# Fitting a nanobody to a nuclease surface

How can a binder cover oily side chains while accommodating the charged groups beside them? This site on a nuclease from Alphaproteobacteria poses that problem, with aromatic residues on strands flanked by acidic and basic ones.

Target sequence: MMRGYVYILCNRKNGALYIGFTKSLYERVQEHKNKANPNSHTAQYDIDRLVYFETYDLIREALRREKQLKDWNRSWKIALIEKDNPEWQEITLDWRDLS

Starting nanobody: QVQLQESGGGLVQAGGSLRLSCTTSGFTLSVLRVSWFRQAPGEEREFVGAISRIFGRTYYADSVKGRFTISRDNAKNTFYLQMNSLKTEDTAVYYCAASNTFGPGETSESAYNYWGQGTQVTVSS

In silico complex, binder last:
Amino acid sequence: MMRGYVYILCNRKNGALYIGFTKSLYERVQEHKNKANPNSHTAQYDIDRLVYFETYDLIREALRREKQLKDWNRSWKIALIEKDNPEWQEITLDWRDLS
Amino acid sequence: QVQLQESGGGLVQAGGSLRLSCTTSGFTLSVLRVSWFRQAPGEEREFVGAISRIFGRTYYADSVKGRFTISRDNAKNTFYLQMNSLKTEDTAVYYCAASNTFGPGETSESAYNYWGQGTQVTVSS
């Protein structure tokens, strides 16, 4: 079974938001923090703090959700984050979370 | 695949206490919120309370607020329901459930992807 993840990064509380999809959440977040693509918008604005994610057993479902969230206005995205993370605490992943 | 297993149910006198455990196994990133539900015979399953695995925030149904406490031990992948000041009305099968989304305010059964088999709690007068 190949899982998909939809995730939200920010640069600070109430700051810039980035919504993405990945098959490997830990590695993707590390790529953002290490600025693996230095010309990207996230690298240029230091958008690398994971504040929300969803896990899907099917990649197609994760891709559909990513498109949905990208179409949302900012206030809806913020409400989604703040349901459980009102202070926008960074979610710290461990290499053991890969399994 | 995520599996949930409840334990700790049994017979207890009214006014007493009991602690239930919910042990999770399988893919941990799919267990983002754990909730307890209960079902008395002939009743619909009702929300008892929830905890966020990552942030530890808790939410309780009004009927148990102040008497029940949910906690977690992330190192053991285990969640607890501490039930104090038990009443005969608390008699039910208790289920733990997990969701792959955040949000301690989700009280609907449909918000939960994974369910345990339940453990019986009987409170005698």

All structures and binding outcomes here are computed, not measured. Numbering runs sequentially along each chain, not by an antibody scheme. Each step mutates the best design so far and is compared with it.

## The strand face and its edges

Problem 1. Should I expect L29I+I54Q+P104Q to leave binding intact, or change it?

Solution. Predicted binding changes for the worse. Binder L29 in CDR1 lay against target Y5, F53 and D97, and I54 in CDR2 against target F53 and I91, while P104 only grazed target K83. No reliable pose emerges, perhaps because reshaping one hydrophobic side chain and making another polar spoils the fit.

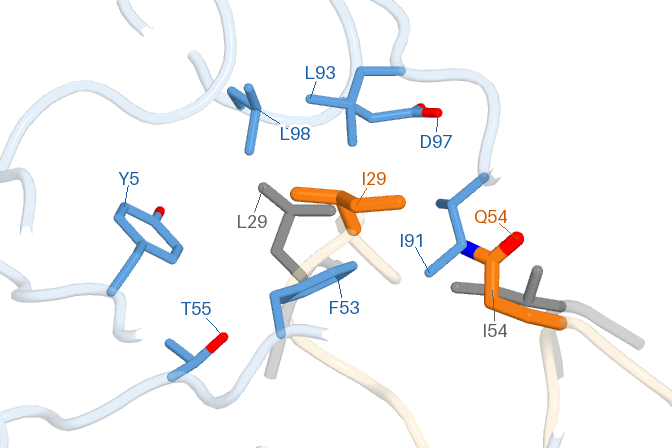
L29I and I54Q near target Y5, F53 and I91, with old side chains gray, new ones orange and target residues blue. Only one of the repeated predictions is pictured each time, with dashes for its possible hydrogen bonds; the text counts only contacts that most of the models share.

Problem 2. What does L32I+S52E+Y114L do to affinity?

Solution. It reduces predicted affinity. Binder L32 rested on target F53, while S52 and Y114 skimmed target D84 and D57, respectively. The variant's placement is uncertain, but glutamate beside an aspartate may cause repulsion.

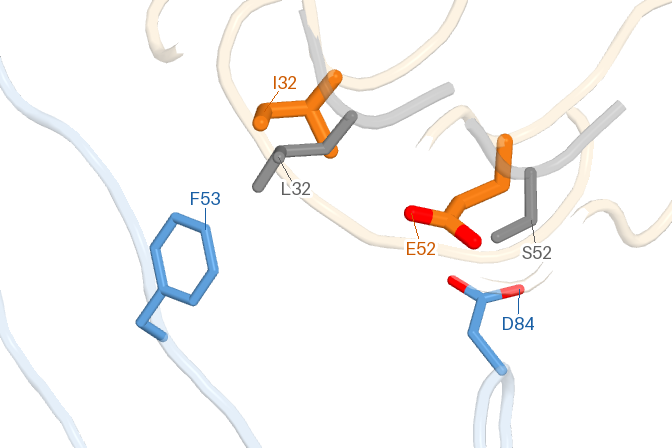
L32I and S52E near target F53 and D84.

Problem 3. Should L29R+G103K be considered a gain-of-binding variant?

Solution. No, it is predicted to lose binding, with no convincing pose. A charge replaces the leucine covering target Y5 and F53, and lysine replaces a glycine near target K83 and D84. Either could be costly.

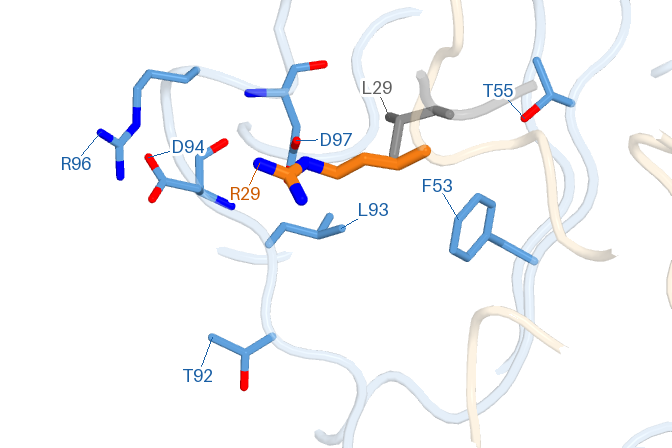
L29R near target F53 and D97, with the variant laid onto the earlier design's pose.

Problem 4. Does F27E+F55N do anything to binding?

Solution. Yes, it greatly weakens modelled binding. Binder F27 contacted target R3, Y5, T55 and S99, and F55 covered target D84, N85 and I91. The complex cannot be placed reliably, plausibly because both broad rings are gone.

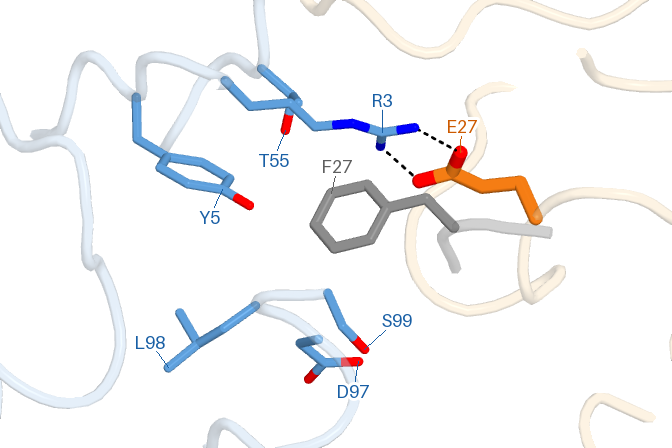
F27E near target R3, Y5 and T55.

Problem 5. Should I expect I54W to change binding?

Solution. Predicted binding stays about the same. Tryptophan keeps the contacts with target F53 and I91 and adds L93, but binder L29 and N100 lose their hydrogen bonds to target T55. Gain and loss may cancel, and the starting design is retained.

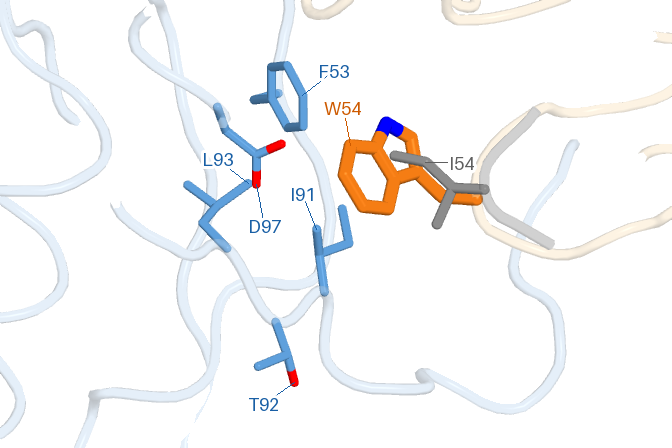
I54W near target F53, I91 and L93.

## Around target D84

Problem 6. What does S30R+R57A+P104V do to affinity?

Solution. It raises predicted affinity greatly, and all three mutations are carried forward. Where proline grazed target K83, V104 rests on target D84, and the backbones of binder G103 and V104 now hydrogen-bond to that aspartate. Binder S52 also settles against it. Valine has the backbone NH that proline lacks, a plausible benefit, though not tested alone. Meanwhile, A57 loses arginine's contact with target P86, R30 brings a like charge near target R3, and binder F27 leaves target R3 and Y5.

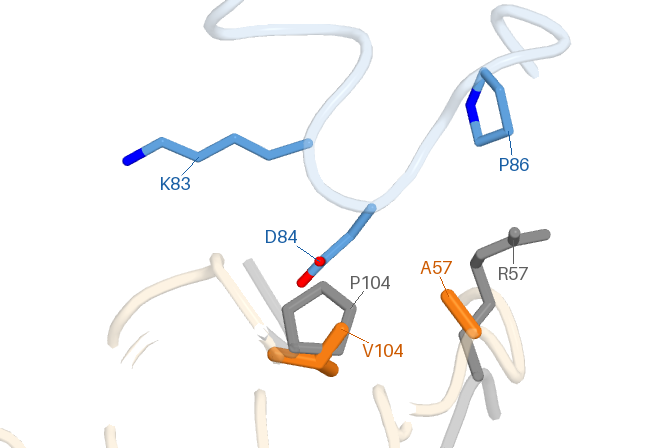
R57A and P104V near target K83, D84 and P86.

Problem 7. Is F55T a gain-of-binding variant?

Solution. No, the predicted loss is large. The ring spanned target D84, N85, Q89 and I91, and without it no dependable pose forms. Threonine is probably too small to cover that loop.

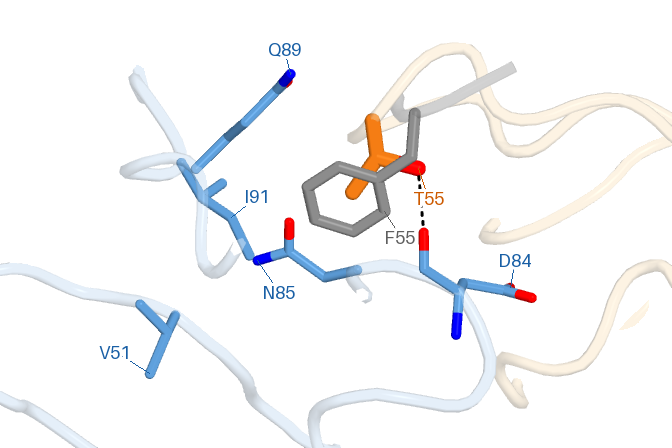
F55T near target D84, N85, Q89 and I91.

Problem 8. Does T28I+F102Y do anything to binding?

Solution. Yes, it strengthens predicted binding, and both mutations are kept. In CDR3, Y102 retains phenylalanine's contacts with target Y52, F53 and D84, and trades target I91 for K83. It also hydrogen-bonds to the target F53 backbone, which may explain the gain. However, I28 simultaneously gives up threonine's hydrogen bond to target D97, and binder F27 regains target R3 and Y5, so credit remains uncertain.

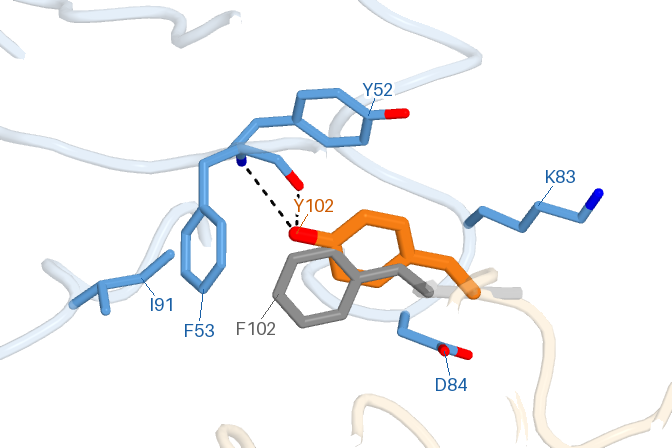
F102Y near target Y52, F53, K83 and D84.

Problem 9. Should I expect F27D+L29F+F55R to leave binding intact, or change it?

Solution. Predicted binding becomes much worse, and the pose is unresolved. Charges replace the rings that lay on target Y5 and I91, while a bulkier residue replaces the leucine on target F53. Given step 7, losing binder F55 might be enough.

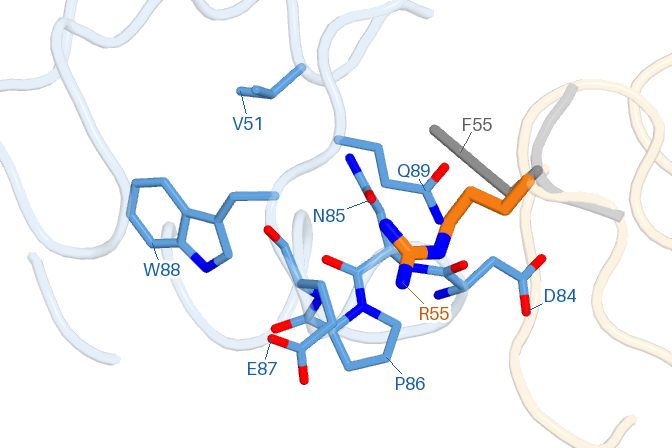
F55R near target D84, N85 and Q89, with the variant laid onto the earlier design's pose.

## Around target Y52 and F53

Problem 10. What does R30Y+F55L+Y102E do to affinity?

Solution. It sharply reduces computed affinity, leaving no trustworthy pose. The mutations remove R30, by now salt-bridged to target D57, and both rings that met target D84. Glutamate probably suits that partly aromatic, partly acidic patch poorly.

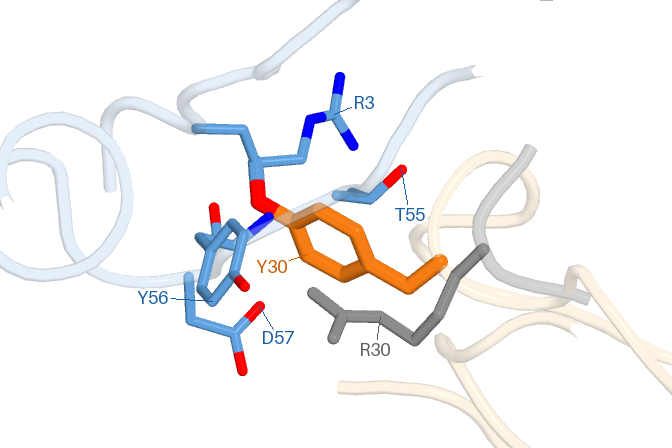
R30Y near target R3, T55 and D57.

Problem 11. Should Y102L count as a gain-of-binding variant?

Solution. No, it loses much of its predicted binding and cannot be positioned reliably. Tyrosine lay against target Y52, F53, K83 and D84. Leucine is hydrophobic too, so the ring's shape and reach seem to matter.

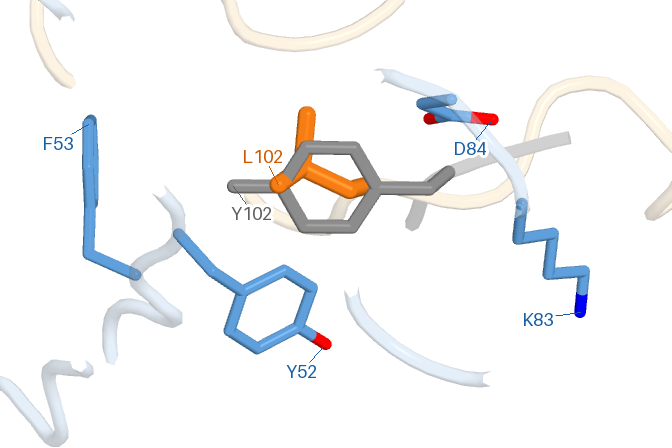
Y102L near target Y52, F53, K83 and D84.

Problem 12. Does L29G+Y102N affect binding at all?

Solution. Yes, it greatly weakens predicted binding. N102 keeps the hydrogen bond to the target F53 backbone but otherwise rests only on target Y52. The pose shifts, G29 loses target Y5 and F53, and binder F27 leaves target R3 and Y5. The hydrogen bond apparently cannot make up for lost packing.

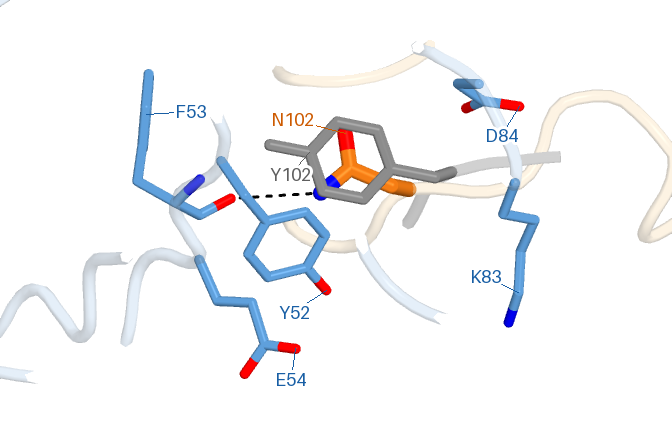
Y102N near target Y52, F53 and E54.

Problem 13. Should I expect R30S+Y102L to change binding?

Solution. Yes, predicted binding is far worse. Of tyrosine's partners, L102 keeps only target Y52, and S30 cannot keep the salt bridge to target D57. Binder L29 and N100 regain hydrogen bonds to target T55 without compensating. Step 11 points to the missing ring as the likely cause.

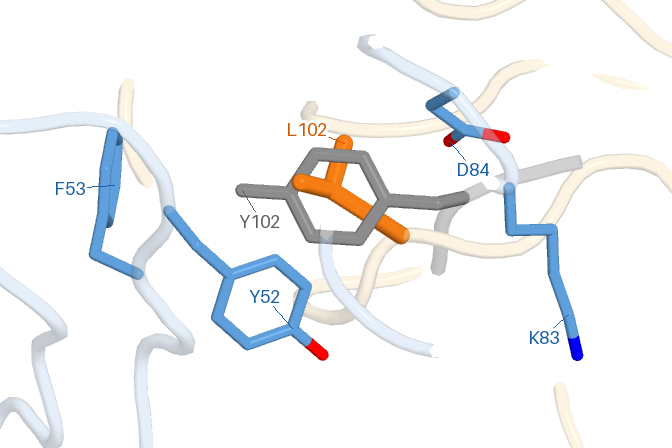
Y102L beside target Y52, F53, K83 and D84.

## Beside the aromatic contacts

Problem 14. What does R30N do to affinity?

Solution. It raises predicted affinity and is carried forward. Arginine paired with target D57 but sat near target R3, whereas asparagine merely brushes target T55. Relief from repulsion may outweigh the lost salt bridge.

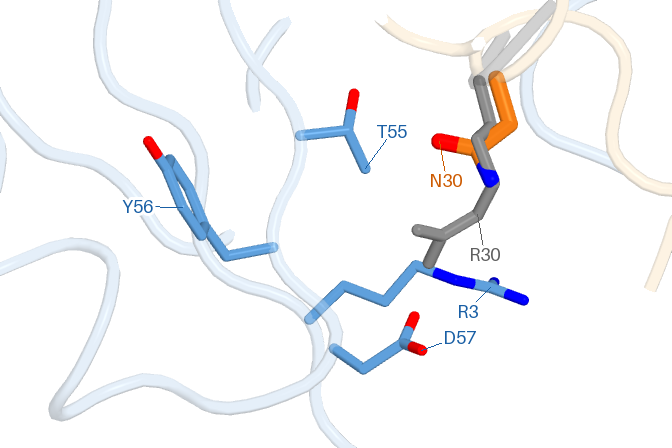
R30N near target R3, T55 and D57.

Problem 15. Is S52T a gain-of-binding variant?

Solution. No, modelled binding falls steeply, and no clear pose remains. Serine sat against target D84, where there may be no room for threonine's extra methyl group.

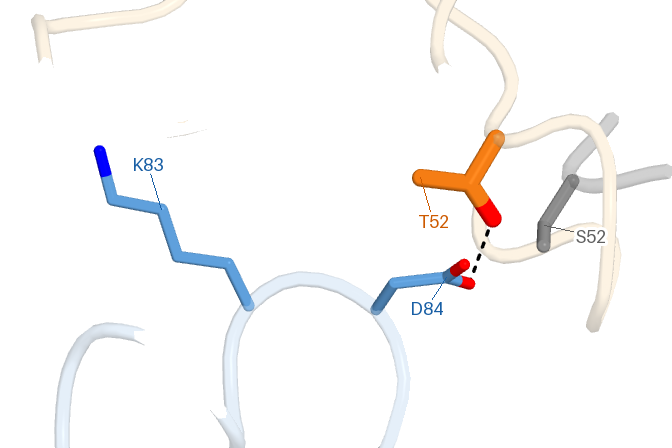
S52T near target K83 and D84.

Problem 16. Does L29Y+I54F+G103R do anything to binding?

Solution. Yes, it weakens predicted binding. Y29 leaves target Y5 and F53 for R96, F54 extends to target L93 and D97, and R103 swaps glycine's backbone hydrogen bond to target D84 for contact with target Y56. In the shifted pose, binder R53 gains a salt bridge to target D97, but binder F27 loses its packing. The larger side chains seem to displace a better arrangement.

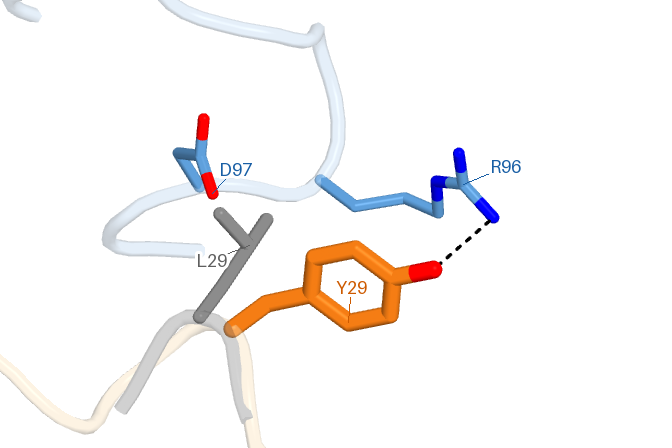
L29Y near target R96 and D97, with the old binder laid onto the new pose.

## What this target wants

The best design overall comes from step 14. It carries T28I+S30N+R57A+F102Y+P104V and is predicted to bind far better than the start, with a confidently modelled interface.

Final sequence: QVQLQESGGGLVQAGGSLRLSCTTSGFILNVLRVSWFRQAPGEEREFVGAISRIFGATYYADSVKGRFTISRDNAKNTFYLQMNSLKTEDTAVYYCAASNTYGVGETSESAYNYWGQGTQVTVSS

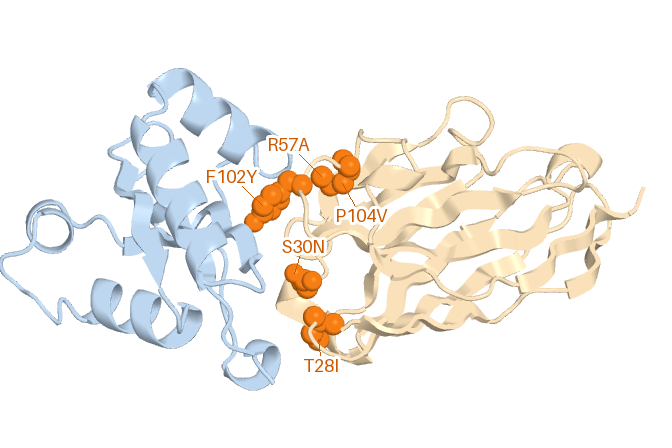
The whole final complex, with the target pale blue, the binder pale orange and side chains that differ from the start as orange spheres.

The predictions most clearly favor aromatic rings at binder positions 55 and 102: phenylalanine over target D84, N85, Q89 and I91, and tyrosine against target Y52 and F53. Around target D84, they favor a small serine at binder position 52 and backbone hydrogen bonds from G103 and V104.

Hydrophobic binder residues F27, L29, L32 and I54 cover target Y5, F53 and I91. Position 54 tolerates tryptophan, while evidence for the others comes only from combined mutations. Near target R3, neutral asparagine is favored over arginine at binder position 30.

The predictions argue against replacing the key rings with smaller or charged side chains, crowding target D84, and adding bulk that trades established contacts for new ones.